# Antibody substitutions against an ArsR/SmtB family transcription factor

Target, a Chloroflexota metalloregulator of the ArsR/SmtB family: MNPVQLDADRLAAMLRALSNPVRLEIIRTLAHVGEQQCIDLTRETDLAQSTVSEHLRVLKDAGLIQPCGPGPRSGYCIRADALLWLKQALIAL

Starting antibody Fv: VH: QVQLKESGPGLVAPSQSLSITCTVSGFSLKSSDVSWIRQPPGKGLEWLGVILTAGFKFYNSAFLSRLSISKDNSKSQVFLKMNSLQTDDTAIYYCVRIDGGAMDVWGAGTTVTVSS VL: DVLMTQTPLSLPVSLGDQASISCRSSQSLVNVNGDNLLEWYLQKPGQSPQLLIYKASNRFSGVPDRFSGSGSGTDFTLKINRVEAEDLGLYYCFQSSQVTRTFGGGTKLEIK

Structure prediction before any mutation:
Amino acid sequence: MNPVQLDADRLAAMLRALSNPVRLEIIRTLAHVGEQQCIDLTRETDLAQSTVSEHLRVLKDAGLIQPCGPGPRSGYCIRADALLWLKQALIAL
Amino acid sequence: QVQLKESGPGLVAPSQSLSITCTVSGFSLKSSDVSWIRQPPGKGLEWLGVILTAGFKFYNSAFLSRLSISKDNSKSQVFLKMNSLQTDDTAIYYCVRIDGGAMDVWGAGTTVTVSS
Amino acid sequence: DVLMTQTPLSLPVSLGDQASISCRSSQSLVNVNGDNLLEWYLQKPGQSPQLLIYKASNRFSGVPDRFSGSGSGTDFTLKINRVEAEDLGLYYCFQSSQVTRTFGGGTKLEIK
């Protein structure tokens, strides 16, 4: 129906990034509060800080989240445009 | 059936620490977030914090320095620890399941009295 | 933190009356999906609170249809069409639009 709108490489990259329960929880948290809120997910967690940072890097590299806030210990927020694109791409399957 | 049950010390002296255990059944802590809420006598509900399924935690800013939430998935237990208790920390303490973004199942609560 | 202001603090009614409770937030509760992240809870005397309404207007399972939620952004209303004795108690609004959640101050629904 919408083959021009389906970037298969982008969709596959996003799905690989979401194929992890911790990363799904990160997306659920950031999407829930919206792109205007910058959240530091390393502050209080049972996970090692390096593990959380790697999860955040994977999501950022897939274009699902973006860094925000000042300085090197910045938080992240959802990329609402990317999340909308993903939802539409899944509907078009 | 989904249930949450709080177990606390009842009476605690001022300046001491509070520890409450929430034991859950009928659902997995790997699939649902849990919030802590308290209600001082004759007063309203006060949100304390939440622990998410993968262990991310968020706290009420008024309690950041003295509140800790943790869990043990294998024991189906969530823990609340609060340091430096004062008499105005006297309250009923609830643990609550979050499902679909809302607090759908509440424990019966445990009363904690802070008194010398 | 988001400040949640409920009015009135006490709402005396006769059984069968319509009741209306207001909740105002210090900032918008709308998320990226257009959902209003506002909930209503009822605490009956001697009981734990129970969920009534989520996302401002959706009735939770088992909640009678005489309860309705409305509003958006910063202004929200819970209405009870025909108050019954089992509806008496404390009503709280609650926002989850930020990671730090907050309750309103509560409204006591009671018999005149």
């Amino acid at each position: 129906m919408n083959p021009v709108q389906l970037d298969a490489d982008r969709l596959a990259a996003m799905l690989r990034a979401l194929s992890n329960p911790v990363r799904l929880e990160i997306i659920r948290t950031l999407a829930h509060v919206g792109e205007q809120q910058c959240i530091d997910l390393t502050r209080e967690t049972d996970l090692a800080q390096s593990t959380v940072s790697e999860h955040l890097r994977v999501l950022k590299d897939a274009g699902l989240i973006q860094p925000c806030g000042p300085g090197p210990r910045s938080g992240y927020c959802i990329r609402a445009d990317a999340l909308l694109w993903l939802k539409q791409a899944l509907i078009a399957l | 059936q989904v249930q949450l049950k709080e177990s606390g010390p009842g009476l605690v002296a001022p300046s001491q620490s509070l520890s409450i255990t929430c034991t859950v059944s009928g659902f997995s802590l790997k699939s649902s977030d849990v919030s802590w809420i308290r209600q001082p006598p004759g007063k309203g509900l006060e949100w304390l914090g939440v622990i998410l399924t993968a262990g991310f935690k968020f706290y009420n800013s008024a309690f950041l320095s003295r509140l800790s939430i943790s869990k043990d998935n294998s024991k189906s237990q969530v823990f609340l620890k609060m340091n430096s208790l004062q008499t105005d920390d006297t309250a009923i303490y609830y643990c609550v399941r979050i499902d679909g973004g809302a607090m759908d199942v509440w424990g019966a609560g445990t009363t904690v009295t802070v008194s010398s | 933190d988001v400040l949640m202001t409920q009015t009135p603090l006490s709402l005396p009614v006769s059984l069968g009356d319509q009741a209306s409770i207001s909740c105002r937030s210090s900032q918008s509760l709308v998320n990226v999906n257009g959902d209003n992240l506002l909930e209503w809870y009822l605490q009956k005397p001697g009981q734990s609170p129970q969920l009534l309404i989520y996302k401002a207007s959706n009735r939770f399972s088992g909640v009678p249809d005489r309860f309705s939620g409305s509003g958006s952004g910063t202004d929200f209303t819970l209405k009870i069409n025909r108050v019954e004795a089992e509806d008496l108690g404390l009503y709280y609004c609650f926002q989850s639009s930020q990671v730090t959640r907050t309750f309103g101050g509560g409204t006591k629904l009671e018999i005149k």

The site combines helical target residues, including Val22, Glu25, Arg28 and His32, with loops bearing Gln37, Ile39 and Glu44 to Asp46. Antibody residues are marked HC (heavy chain) or LC (light chain) and numbered sequentially along each chain, not by an antibody numbering scheme.

Nothing here is measured: every structure and outcome is a computed prediction. Each mutant is compared with the reference, the best design so far.

## LC CDR3 and the end of HC CDR2

Problem. LC Val99 rests against target Ile39. What does LC p.Val99Thr do?

Solution. The mutant ranks about level with the reference and is not kept. Threonine has nearly the shape of valine and still meets Ile39, so this contact seems to tolerate a hydroxyl.

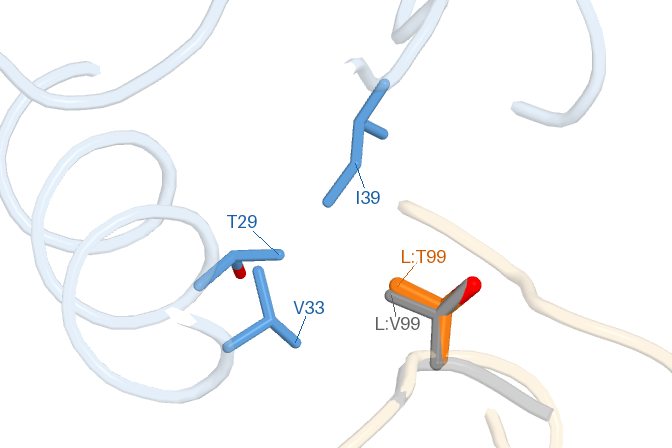
LC p.Val99Thr with target Thr29, Val33 and Ile39; in the close-ups the old side chain is gray, the new one orange and the target's residues blue. Throughout, dashed lines are the polar contacts of just the one model drawn; only those that persist from model to model count as bonds in the text.

Problem. HC Tyr59 lies against target Glu44. How does HC p.Tyr59Asn fare?

Solution. Computed binding hardly moves, and the reference stands. The shorter asparagine only grazes Glu44, suggesting that the ring's contact contributes little.

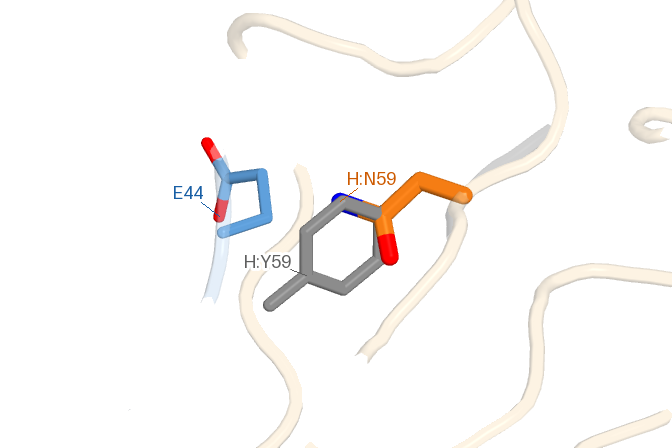
HC p.Tyr59Asn with target Glu44.

Problem. LC Ser96 hydrogen-bonds to target His32 through both backbone and side chain. What follows from LC p.Ser96Lys?

Solution. The prediction is essentially a tie, so serine stays. Lysine keeps the backbone bond and leans on His32, while LC Arg101 gains a hydrogen bond to that histidine. These contacts may offset the lost hydroxyl.

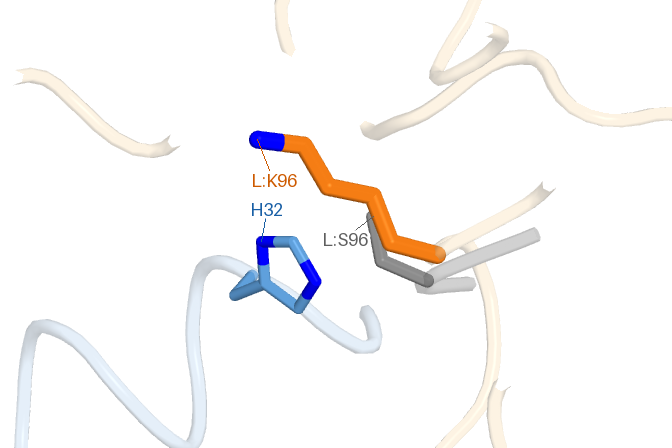
LC p.Ser96Lys with target His32.

## The tip of HC CDR2 and LC CDR1

Problem. HC Phe56 sits among target Val22, Glu25, Ile26, Leu41, Thr45, Leu47 and Val52. What is the effect of HC p.Phe56Asn?

Solution. It is predicted to destabilize the complex severely and is dropped. The mutant has no reliable placement on the target. A small polar amide is probably a poor filling for this largely hydrophobic pocket.

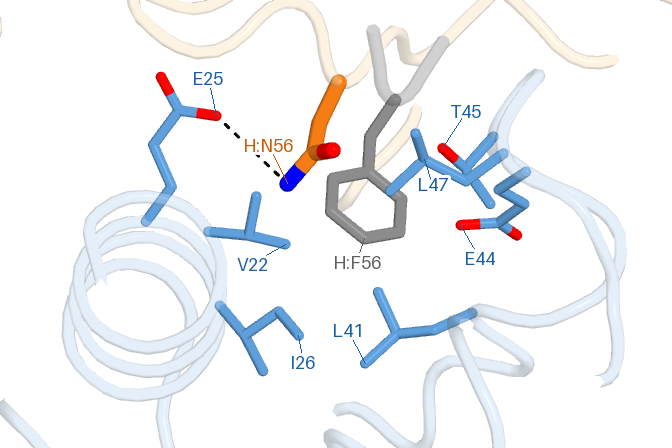
HC p.Phe56Asn with target Val22, Glu25, Ile26, Leu41, Glu44, Thr45 and Leu47.

Problem. LC Asn31 brushes target Ala31 and His32. How does LC p.Asn31Phe compare?

Solution. It comes out far behind in the prediction, and asparagine stays. The mutant's position is too uncertain to read contacts from, and the light original contacts do not explain the loss. The ring might crowd the interface or disturb the shape of LC CDR1.

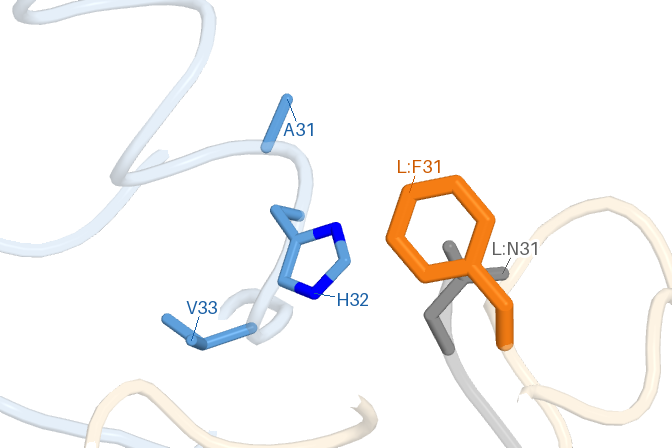
LC p.Asn31Phe with target Ala31, His32 and Val33.

Problem. HC p.Phe56Gly removes the side chain from the pocket around target Val22 and Leu41. What happens?

Solution. Computed binding goes down sharply, again without a trustworthy arrangement of the complex, so phenylalanine is retained. Together with the asparagine mutant, this suggests that the pocket needs nonpolar bulk.

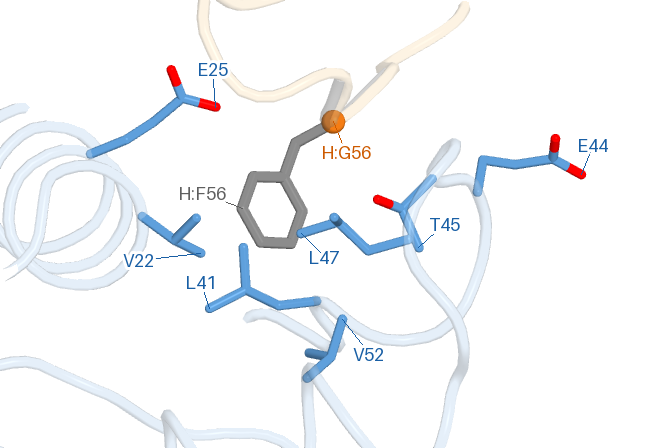
HC p.Phe56Gly, laid onto the reference's pose, with target Val22, Glu25, Leu41, Glu44, Thr45, Leu47 and Val52.

Problem. LC Leu37 presses against target His32. What does LC p.Leu37Gln change?

Solution. It is expected neither to help nor to hurt, and is not adopted. Glutamine preserves the contact and adds a hydrogen bond to His32. That bond may only repay the cost of taking an amide out of water.

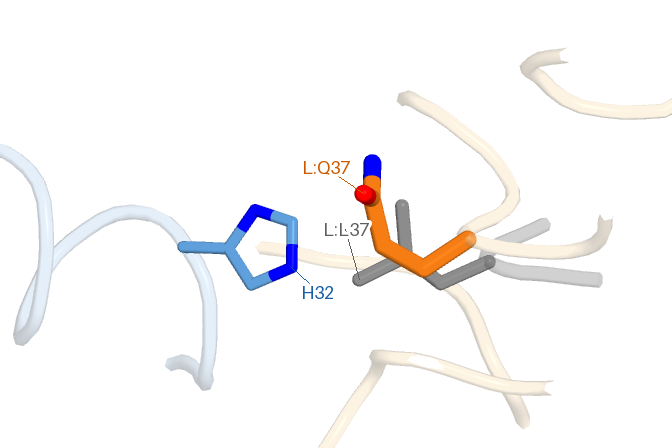
LC p.Leu37Gln with target His32.

## Around target Glu25 and Gln37

Problem. HC Ala54 touches target Val22, and its backbone hydrogen-bonds to Glu25. Where does HC p.Ala54Arg rank?

Solution. It ranks alongside the reference, which is unchanged. Arginine keeps the backbone bond and lies along target Pro21, Val22 and Glu25 without forming a salt bridge. LC Gln98 loses contact with target Gln37. The backbone probably matters more here than the side chain.

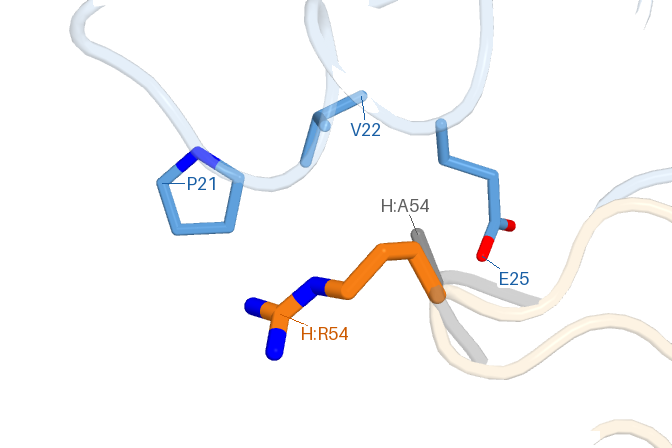
HC p.Ala54Arg with target Pro21, Val22 and Glu25.

Problem. The backbone of LC Ser97 hydrogen-bonds to target Gln37. What comes of LC p.Ser97Phe?

Solution. Computed binding stays much the same, and the substitution is set aside. The bond survives and the ring settles against target Val33 and Gln37, perhaps too exposed there to add much.

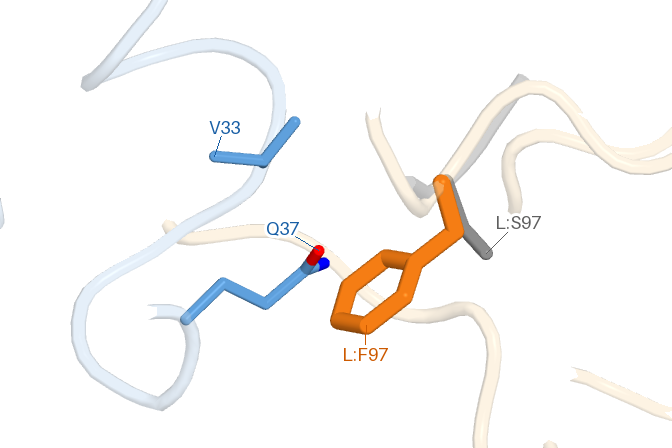
LC p.Ser97Phe with target Val33 and Gln37.

Problem. What if the same serine, bonded to target Gln37, undergoes LC p.Ser97Arg?

Solution. The prediction again shows little difference, so serine remains. Arginine gives up the Gln37 bond but contacts target Val33 and hydrogen-bonds to its backbone, while LC Gln98 bonds to Gln37. The position appears to accept very different side chains.

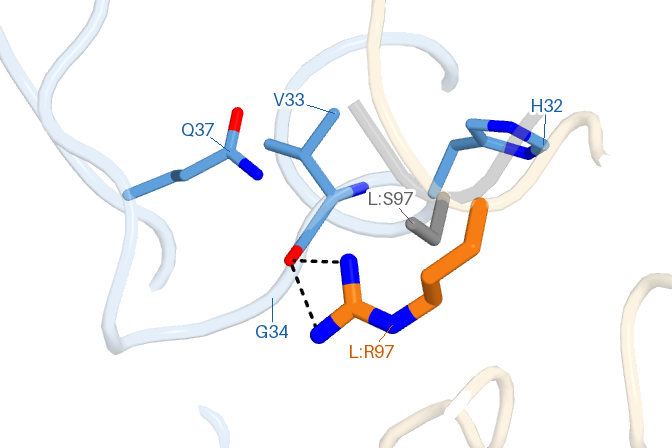
LC p.Ser97Arg with target His32, Val33, Gly34 and Gln37.

Problem. HC Asp33 forms a salt bridge with target Arg28 but is also near the like-charged Glu25. What does HC p.Asp33Asn do?

Solution. The mutant ranks roughly even and is not carried forward. Asparagine makes no lasting contact with the target. Removing the charge removes both an attraction and a repulsion, which plausibly cancel.

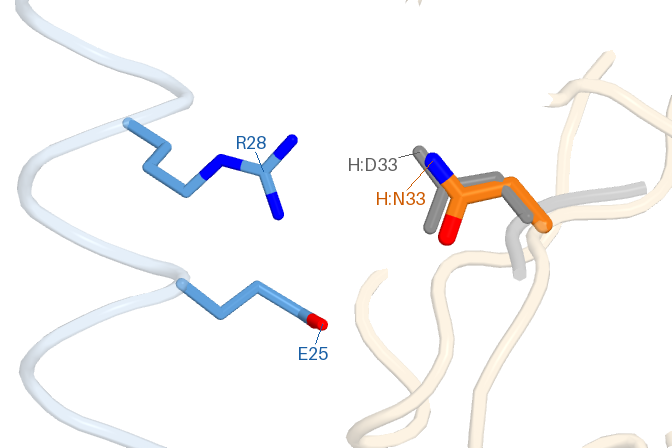
HC p.Asp33Asn with target Glu25 and Arg28.

## HC CDR2 and the Glu44 to Asp46 loop

Problem. HC Lys57 lies along target Glu44 and Thr45, bonds backbone to backbone with Glu44, and forms a salt bridge with Asp46. How does HC p.Lys57Leu fare?

Solution. It is expected to hurt, so lysine stays. Leucine keeps the packing and the backbone bond but loses the salt bridge, the likeliest cause. Farther away, LC Asn33 loses its hydrogen bond to target Lys87, and LC Gln98 its contact with target Gln37.

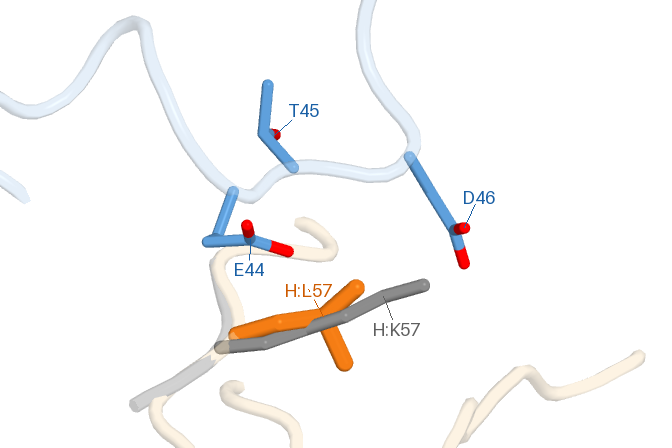
HC p.Lys57Leu with target Glu44, Thr45 and Asp46.

Problem. HC Tyr59 still rests on target Glu44. What is the effect of HC p.Tyr59Met?

Solution. No real change is predicted, and the reference holds. Methionine covers Glu44 in the ring's place. As with asparagine, an aromatic side chain seems unnecessary.

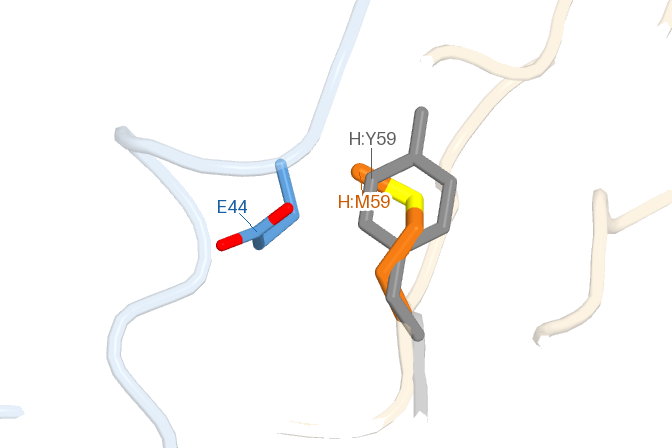
HC p.Tyr59Met with target Glu44.

Problem. HC Gly55 makes a backbone-to-backbone hydrogen bond with target Asp46. What follows from HC p.Gly55Tyr?

Solution. The mutant ranks better and becomes the reference. Tyrosine loses that bond and only skims target Glu25, Glu44, Thr45 and Asp46, so its own contacts do not explain the gain. However, the backbone of HC Phe56 now hydrogen-bonds to Glu25, and LC Gln98 bonds to target Gln37. Replacing the flexible glycine may favor a loop shape that fits better.

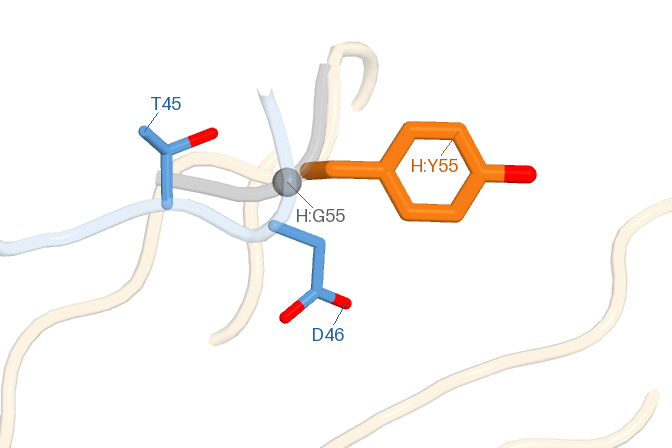
HC p.Gly55Tyr with target Thr45 and Asp46.

Problem. In this reference, HC Tyr59 makes only glancing contact with target Glu44. How does HC p.Tyr59Arg compare?

Solution. Computed binding goes up, and this mutant is the new reference. Arginine also just grazes Glu44, with no salt bridge. The new hydrogen bonds are elsewhere: HC Thr53 to target Arg28, LC Val30 backbone to target Glu35 backbone, and LC Asn31 to target Ala31 backbone.

Longer-range attraction to the acidic loop may help, which would fit the lack of gain from uncharged asparagine and methionine. Those were tried before HC Tyr55 was present, however, so the comparison is imperfect.

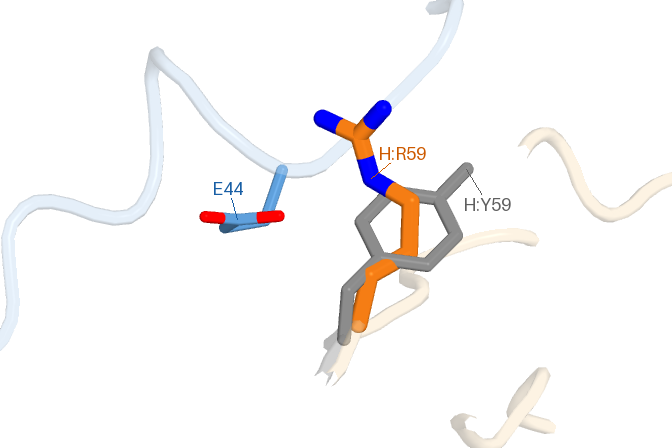
HC p.Tyr59Arg with target Glu44.

Problem. HC Phe58 now nestles against target Thr29, Leu41 and Glu44. What does HC p.Phe58Tyr do?

Solution. It comes out behind in the prediction and is discarded. Tyrosine gains a hydrogen bond to Thr29 but loses contact with Leu41, and LC Asn31 loses its bond to target Ala31. Accommodating the hydroxyl probably shifts the ring, costing more than the new bond returns.

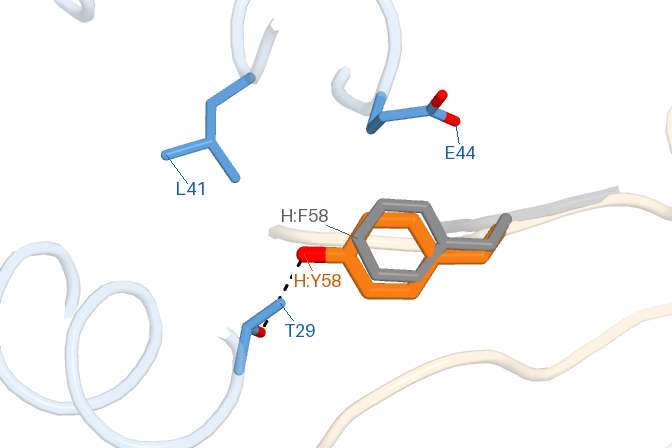
HC p.Phe58Tyr with target Thr29, Leu41 and Glu44.

## The whole interface

The best design carries HC p.Gly55Tyr/p.Tyr59Arg and ranks far better than the start. Its modelled interface is moderately confident.

Final sequence: VH: QVQLKESGPGLVAPSQSLSITCTVSGFSLKSSDVSWIRQPPGKGLEWLGVILTAYFKFRNSAFLSRLSISKDNSKSQVFLKMNSLQTDDTAIYYCVRIDGGAMDVWGAGTTVTVSS VL: DVLMTQTPLSLPVSLGDQASISCRSSQSLVNVNGDNLLEWYLQKPGQSPQLLIYKASNRFSGVPDRFSGSGSGTDFTLKINRVEAEDLGLYYCFQSSQVTRTFGGGTKLEIK

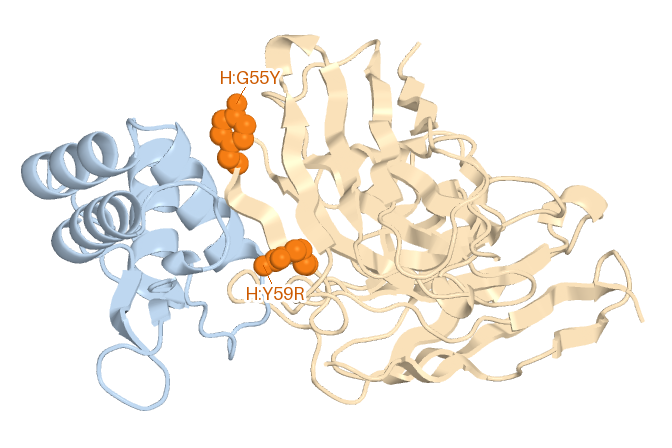
The final complex, with the target pale blue, the antibody pale orange and the side chains that differ from the start as orange spheres.

The predictions favor an interface built on HC CDR2. They favor phenylalanine at HC 56, in the pocket of target Val22, Ile26, Leu41 and Val52, and at HC 58, over target Thr29 and Leu41. HC Lys57 pairs with target Asp46, while HC residues 53 to 56 offer backbone hydrogen bonds to target Glu25. Tyrosine at HC 55 and, alongside it, arginine at HC 59 are preferred, although their benefit seems indirect.

The light chain covers target His32 and the adjoining loop. Asparagine is favored over phenylalanine at LC 31, whereas LC 37, 96, 97 and 99 tolerate the substitutions tried, as do HC 33 and 54.

The predictions argue against a small or missing side chain at HC 56, loss of the positive charge at HC 57, a ring hydroxyl at HC 58 and a bulky ring at LC 31. An extra hydrogen bond or surface contact does not by itself raise computed binding.